# Mutating a minibinder against a Methanosphaera flavodoxin-like domain-containing protein

The target is a flavodoxin-like domain-containing protein from Methanosphaera.

Target sequence: MKSIIIYYSRTGRTKLIAQTLAKEKNMNIVEIKDKTNRSGAIGFIKGTLDSMINNSTTIEPVTIDLDKYDTVYIGTPVWASKITPAIKQILDNINLENKNVITFVTLNKNGAKEALNSLNSTIKDKGGKIINSFSIITKGRDIESLTKDIVKNLGK

Starting minibinder sequence: NNSSVDKLAQILADHVSDPDDAEDAKAIINELEKGDSELSSLLGFEDDASRQRFIRRFRELIQ

Folding the sequences together gives this model.
Amino acid sequence: MKSIIIYYSRTGRTKLIAQTLAKEKNMNIVEIKDKTNRSGAIGFIKGTLDSMINNSTTIEPVTIDLDKYDTVYIGTPVWASKITPAIKQILDNINLENKNVITFVTLNKNGAKEALNSLNSTIKDKGGKIINSFSIITKGRDIESLTKDIVKNLGK
Amino acid sequence: NNSSVDKLAQILADHVSDPDDAEDAKAIINELEKGDSELSSLLGFEDDASRQRFIRRFRELIQ
């Protein structure tokens, strides 16, 4: 069984989680890069506003050969109780039929349920079978240690 | 209106989760306190009172 992680990260929290998962489970990893500048105070506000209205974005071109993988992990920060524009864009352009999908979101406090519901619904529309979902509250936490605990709970 | 300002402050505060986000949040407050700014235009405040209310609420929420 082969697995791949597809994720977006603004400040590196989701990236650290995805990298830790990939290392612990020996998986391939793909970062989705948003071509819209999301850094700094302006990027922070624009990103939140875009997610509030379900805007998509332009992403750096990426080719993902899903035929090689049985399981797909999809990870995103939660912005305004929603997924990020970059993940919305990649999901609009892939086919997940016959794939087991594990979804995860990163956040400070609120919005995990809403974001996961939306993400999982979109993935089901793309033919994916959601086999697990989890959220990671990252504020003030050792993200690598949290992720290793999550790997133990996911099983093998 | 004040309800909309409070909701916006809550949404942005819920986004603040790590040291890099906290620095961006502080930068937002500092820029808005200067008055007329690109951030004020982006957030669409109707008047100075709305901007000041946002600053107070956002500061409370990110503590």

All structures and binding effects described here are computed predictions rather than measurements.

## V16W

The binder with V16W is predicted to be a weaker hit than the starting design, which remains the template, the best design so far. Val16 sits in the loop after the binder's first helix, resting against target Phe44 while its backbone hydrogen-bonds to target Asn108. With tryptophan there, the complex cannot be modelled with confidence. The indole may be too large for a loop position so close to the target.

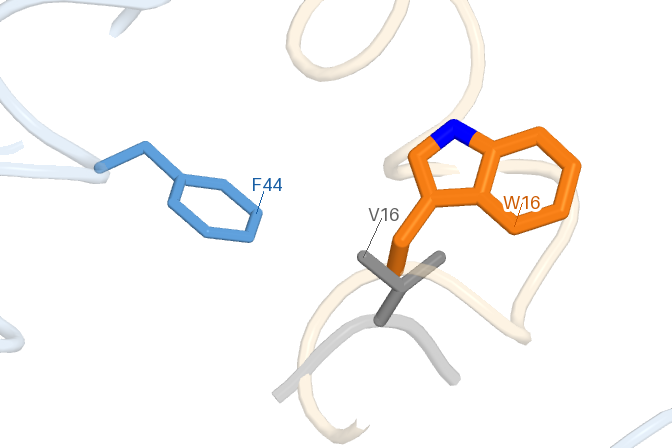
V16W beside target Phe44, with the old side chain in gray, the new one in orange and the target in blue. The close-ups each come from a single predicted structure, whose polar contacts are dashed; the text goes by what most predictions agree on, which may be fewer bonds.

## L12S and S17Q

Applied together, L12S and S17Q yield a tighter predicted binder. In the first helix, Leu12 lies against target Phe44, Ile45 and Thr48, which the small serine only grazes. In the loop, Ser17 touches target Asn108, whereas the longer glutamine also reaches Leu107 and hydrogen-bonds to the backbone of Thr106. Elsewhere, binder Leu42 gains contact with target Ile42, and binder Asp14 loses its hydrogen bond to target Asn110.

The added reach at position 17 is a plausible benefit, but the two mutations cannot be credited separately. Both enter the template.

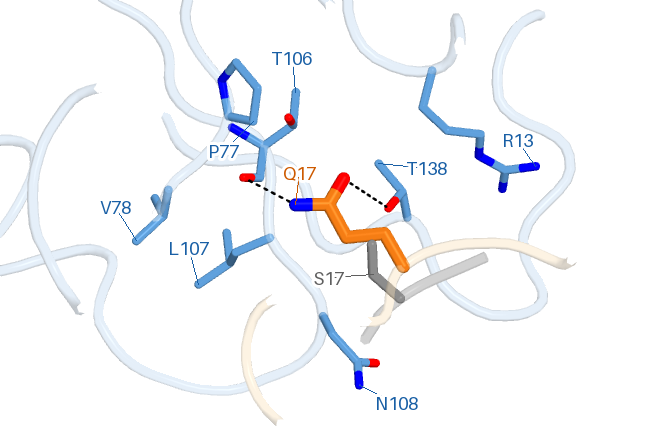
S17Q among target residues including Thr106, Leu107, Asn108 and Thr138.

## S4A

Predicted affinity after S4A is essentially unchanged. Position 4 lies near the start of the binder's first helix, and neither serine nor alanine makes lasting contact with the target, so the hydroxyl probably has little to contribute. The template keeps Ser4.

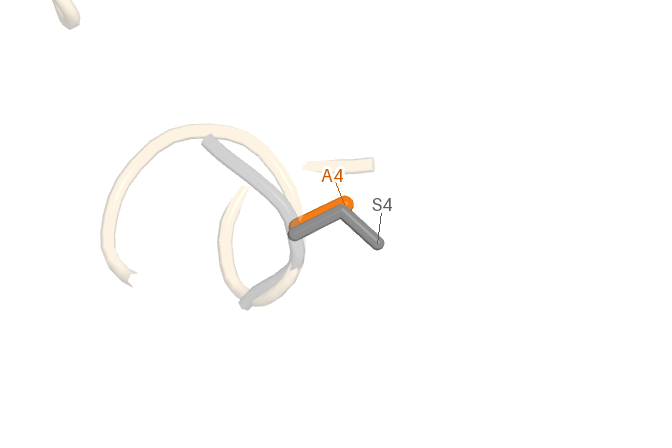
S4A, with no target residue near enough to be drawn.

## L43N

Against the template, the L43N variant loses heavily on predicted affinity. Leu43, in the binder's third helix, makes a nonpolar contact with target Ile45. Asparagine is similar in size, but its amide needs hydrogen-bonding partners that an isoleucine side chain cannot supply. This mismatch may be why no reliable complex emerges, and Leu43 stays.

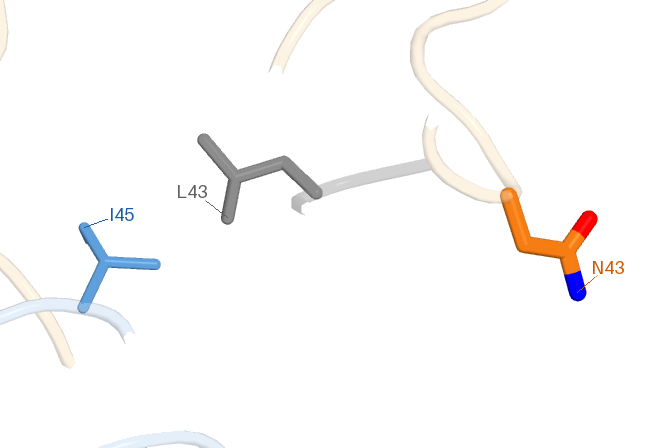
L43N near target Ile45, with the variant overlaid on the template's pose.

## L42F

L42F probably brings a large loss in affinity, according to the prediction. Binder Leu42, also in the third helix, lies across target Ile42, Ile45 and Lys46. Phenylalanine preserves the nonpolar character, yet the variant has no dependable binding geometry. A rigid, flat ring may fit this surface less well than a branched aliphatic chain. The mutation is dropped.

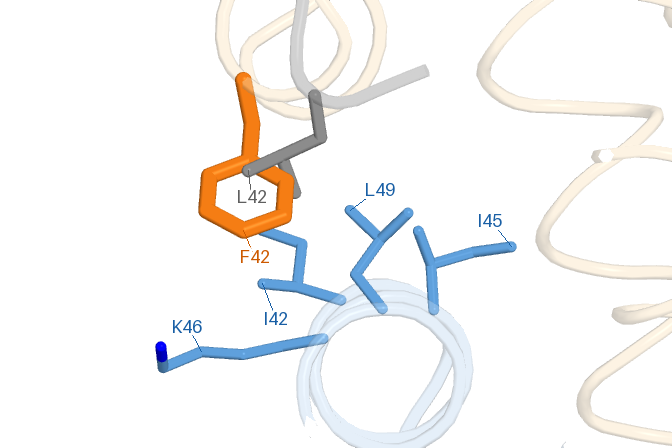
L42F beside target Ile42, Ile45, Lys46 and Leu49.

## A13Y

The binder with A13Y is a weaker predicted hit than the template. Ala13, in the first helix, only brushes target Asn108, while tyrosine extends far enough to hydrogen-bond to target Lys139. Binder His15 also gains contact with target Gly47, and binder Gln17 gains a backbone hydrogen bond to target Thr138. These additions do not explain the decline, but they show that extra hydrogen bonds need not improve a design. Ala13 is retained.

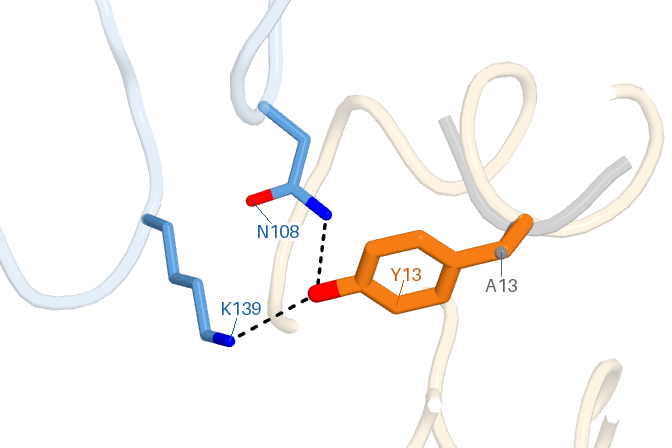
A13Y with target Asn108 and Lys139.

## D24Y

D24Y yields a much looser predicted binder. From the binder's second helix, Asp24 forms a salt bridge with target Arg10 and sits against target Gly40 and Phe44. Tyrosine removes the negative charge and puts a large ring where a short side chain fits. Either change could account for the failure to model a convincing complex. The template keeps its aspartate.

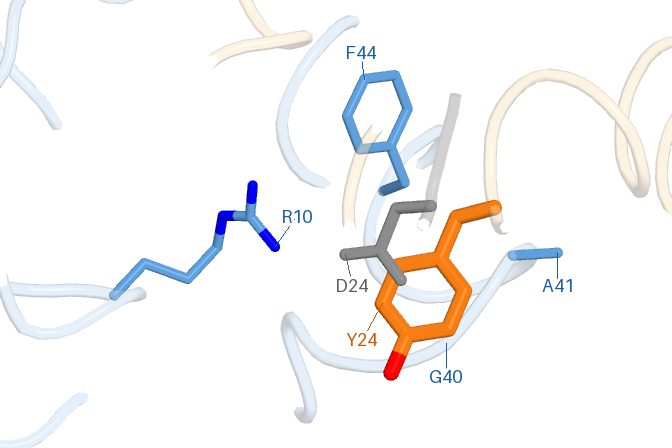
D24Y among target Arg10, Gly40, Ala41 and Phe44.

## H15F

Predicted affinity after H15F is sharply reduced. His15, late in the binder's first helix, nestles against target Phe44, Thr48 and Trp79 and hydrogen-bonds to Thr48. Phenylalanine keeps an aromatic ring but has no nitrogen to make that bond, and the variant's placement on the target becomes uncertain. Despite its aromatic walls, the site appears to need a polar group. The mutation is not adopted.

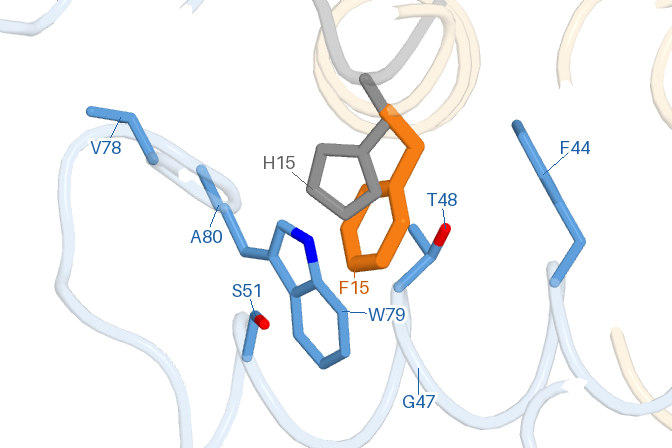
H15F surrounded by target residues including Phe44, Thr48 and Trp79.

## Q17L

The Q17L variant roughly ties with the template on predicted affinity. Leucine gives up the loop glutamine's hydrogen bond to the backbone of target Thr106 but preserves contact with target Leu107 and Asn108. It gains a backbone hydrogen bond to target Thr138, and binder Asp14 recovers its bond to target Asn110.

The glutamine amide thus seems dispensable, either because the other bonds compensate or because reaching Leu107 matters more. With no clear gain, Gln17 stays.

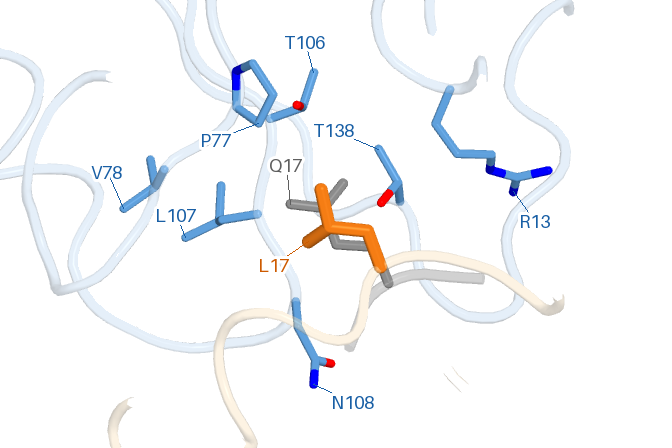
Q17L near target residues including Thr106, Leu107, Asn108 and Thr138.

## Q10R and L43F

The prediction for Q10R with L43F is a probable large loss in affinity. Gln10, in the binder's first helix, scarcely reaches target Asn110, while Leu43 in the third helix meets target Ile45. The double variant cannot be placed reliably on the target, and neither mutation is kept.

The added positive charge cannot be ruled out as the cause. However, both variants that replace Leu43 fare badly, which suggests that this position may need leucine's shape as well as its hydrophobicity.

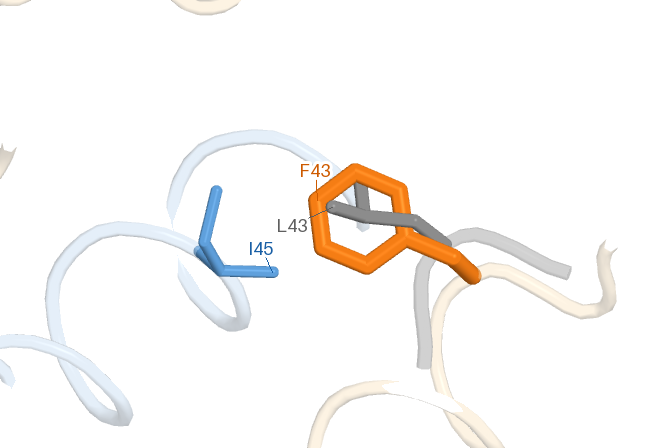
L43F beside target Ile45.

## A27E

The binder with A27E is a stronger predicted hit and becomes the template. Ala27, in the second helix, is almost out of range of target Ala41, and the longer glutamate makes firm contact with it. No salt bridge appears, so the benefit may come from closing a gap at the interface edge. The carboxylate may also suit a region where the target's Gly40 and Ala41 leave backbone accessible near the start of a helix.

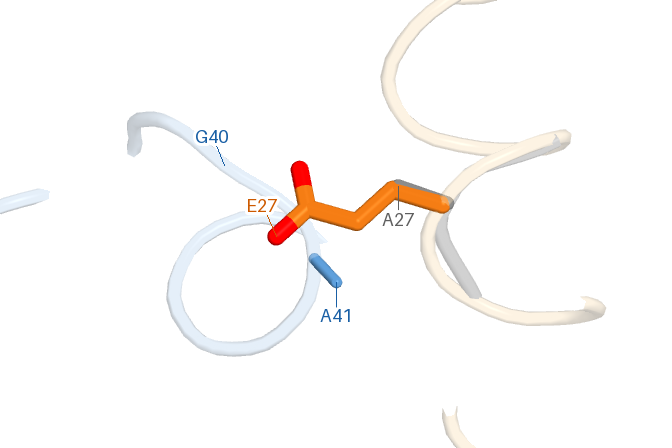
A27E next to target Gly40 and Ala41.

## L39F and Q63D

Together, L39F and Q63D yield a far looser predicted binder. Leu39, in the third helix, spans target Ala41, Ile42 and Ile45. Phenylalanine keeps Ala41 and Ile42 but loses Ile45, and nearby binder Leu42 parts from target Ile42. At the binder's C terminus, residue 63 only skims target Lys139 as either glutamine or aspartate, so the new charge finds no salt bridge.

Binder His15, Asp21 and Asp24 gain contacts without rescuing the design. Disturbed nonpolar packing is the likelier cause, although L39F is not tested alone. Both mutations are discarded.

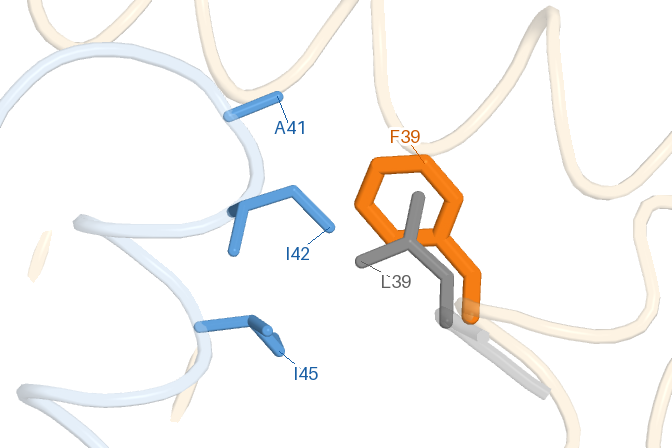
L39F against target Ala41, Ile42 and Ile45.

## H15R

Predicted affinity after H15R is greatly improved. In the current template, His15 touches target Phe44 and Trp79 and hydrogen-bonds to Thr48 and Trp79. Arginine gives up the bond to Trp79 but keeps the one to Thr48, adds one to the backbone of Phe44, and lies snugly against Phe44, Thr48 and Trp79. Binder Ile11 now reaches target Thr48, and binder Glu27 meets target Gly40 and hydrogen-bonds to the backbone of Ala41. Binder Val16 and Leu42 lose contact with target Phe44 and Ile45, respectively.

Arginine combines a long chain that can lie along nonpolar surfaces with a tip rich in hydrogen-bond donors. Donation is what histidine shares with it and phenylalanine lacks, which may explain all three results here. The new charge sits close to the like charge of target Arg10, a cost that the binder's acidic residues around Arg10 may soften. Arg15 joins the template.

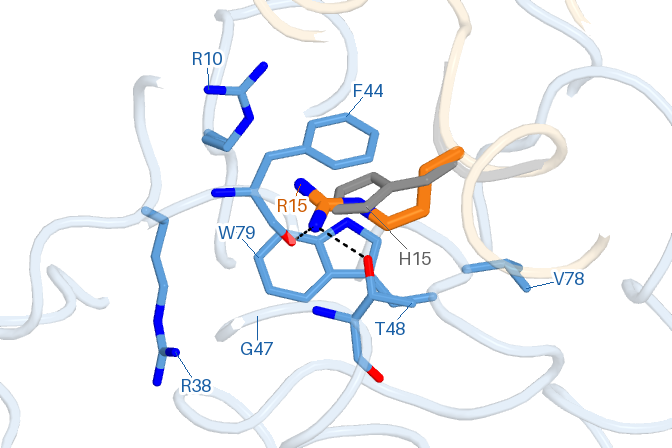
H15R among target residues including Arg10, Phe44, Thr48 and Trp79.

## L39N and L42I

Against the template, the variant with L39N and L42I loses by a wide margin on predicted affinity. Both positions are in the third helix. Asparagine at 39 abandons target Ala41 and Ile45 and keeps only Ile42, while isoleucine at 42 is left with glancing contact to target Ile42 and Lys46.

The whole binder shifts. Its Lys7 and Leu8 gain contacts along the target helix, but its Gln17 loses target Leu107, Asn108 and Thr138. The two leucines appear to help hold the binder in register, though their separate roles are unresolved. Both are retained.

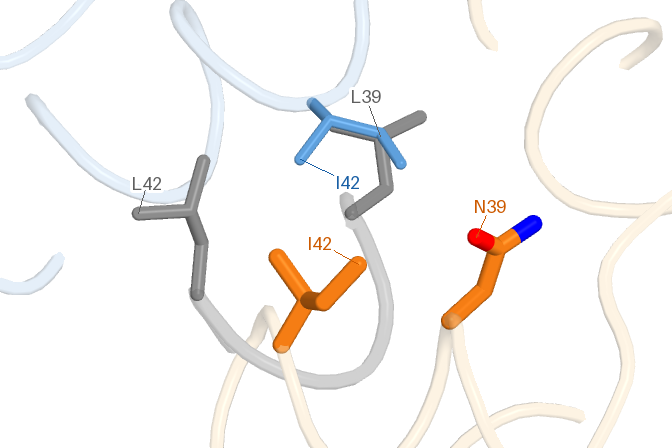
L39N and L42I near target Ile42, with the previous binder overlaid on the new pose.

## S12F

S12F probably lowers affinity, going by the prediction. Where the first-helix serine hardly meets the target, phenylalanine covers target Phe44, Ile45, Thr48 and Leu49. Binder Val16 and Leu42 regain target Phe44 and Ile45, respectively, but binder Ile11 loses target Thr48 and binder Leu42 loses target Ile42.

The contacts alone do not account for the decline. One possibility is that the ring crowds its neighbours in an already well-filled interface. Ser12 stays.

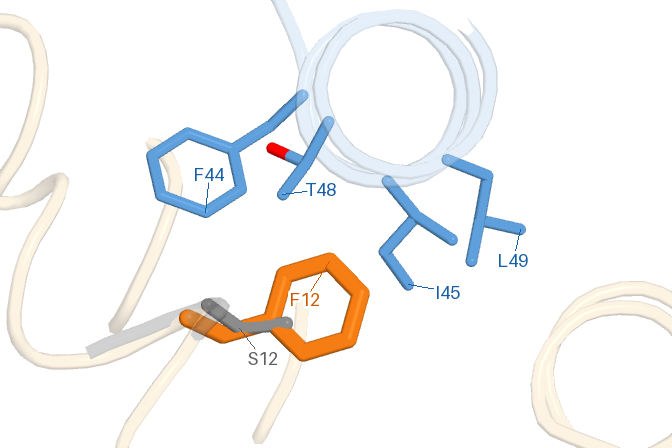
S12F against target Phe44, Ile45, Thr48 and Leu49.

## S12F and I28V

The binder with both S12F and I28V is predicted to be a hit comparable to the template. Phe12 makes the same contacts as it does alone. In the second helix, shortening Ile28 to valine preserves contact with target Ala41 and Ile45 but releases target Phe44, which binder Phe58 now touches. Binder Gln17 and Glu27 lose their hydrogen bonds to target Thr138 and Ala41, respectively.

Since S12F alone is unfavourable, I28V appears to offset it, perhaps by making room around target Phe44. The pair offers no net advantage, and the template is unchanged.

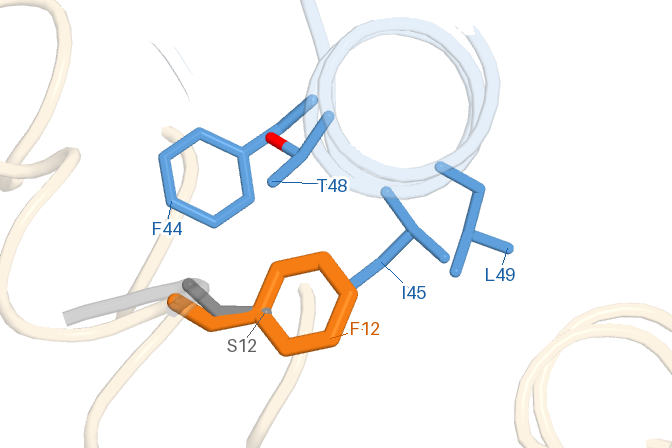
S12F in the double variant, with target Phe44, Ile45, Thr48 and Leu49.

## D20G

D20G yields a looser predicted binder. Asp20, early in the second helix, rests against target Thr11, whereas glycine makes only faint contact with target Arg10. Binder Ile11 also loses target Met52, although binder Val16 and Leu42 regain contacts. Removing a negative charge near target Arg10 and making the helix more flexible could both contribute. Asp20 is kept.

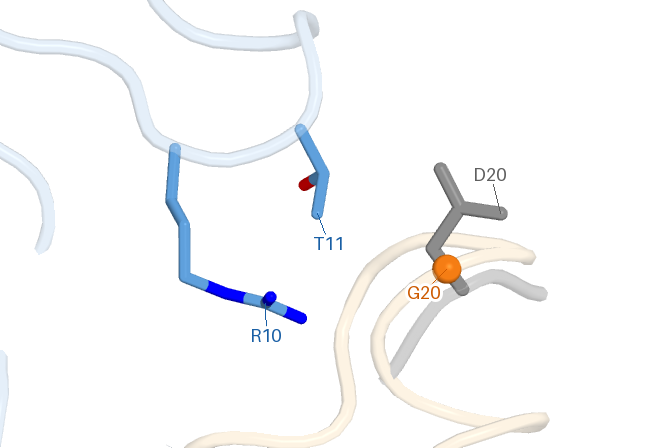
D20G near target Arg10 and Thr11.

## E27Q and I28F

Predicted affinity after E27Q and I28F is reduced. In the second helix, glutamine at 27 still touches target Ala41 but loses glutamate's hydrogen bond to that residue's backbone and its contact with target Gly40. Phenylalanine at 28 meets the same target residues as isoleucine: Ala41, Phe44 and Ile45.

Some neighbouring contacts form, but binder Ile11, Gln17 and Leu39 lose interactions with target Thr48, Thr138 and Ile45, respectively. The missing carboxylate, the added bulk or both could be responsible, and neither mutation is carried forward.

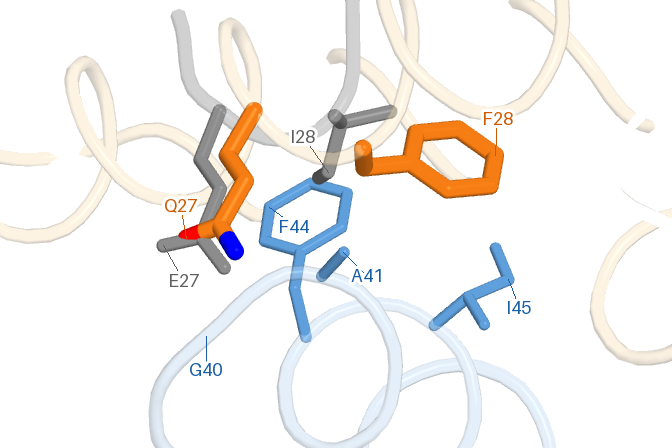
I28F and E27Q beside target Gly40, Ala41, Phe44 and Ile45.

## What the predictions favour on this target

The best design overall carries L12S, H15R, S17Q and A27E. It is predicted to bind far better than the starting design, and its interface is modelled with confidence.

Final sequence: NNSSVDKLAQISADRVQDPDDAEDAKEIINELEKGDSELSSLLGFEDDASRQRFIRRFRELIQ

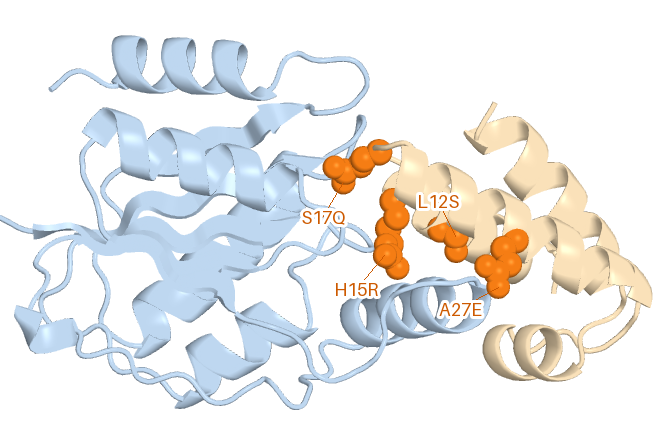
The final complex, with the target in pale blue, the binder in pale orange and the side chains that differ from the start as orange spheres.

The predictions favour branched aliphatic side chains along the target helix that runs from Ala41 to Met52. Binder Ile28, Leu39, Leu42 and Leu43 cover the patch around target Ala41, Ile42 and Ile45, while binder Leu8 and Ile11 reach target Met52. Every variant that replaces a leucine at 39, 42 or 43, whether with a polar, aromatic or differently branched residue, is predicted to bind much more weakly.

Binder position 15 favours a hydrogen-bond donor that can also lie against target Phe44, Thr48 and Trp79, with arginine the best of those tried. Acidic residues suit the neighbouring surface: binder Asp21 and Asp24 pair with target Arg10, Asp18 and Asp20 meet target Thr11, and Glu27 engages the backbone of target Ala41. At position 17, glutamine and leucine both reach target Leu107 and Asn108 and serve about equally well.

The main thing to avoid is aromatic bulk added simply to enlarge the interface. No variant that introduces phenylalanine, tyrosine or tryptophan improves on its template, and a small serine suffices at binder position 12. The modelled target favours a close aliphatic fit, with donors and carboxylates placed where they have partners.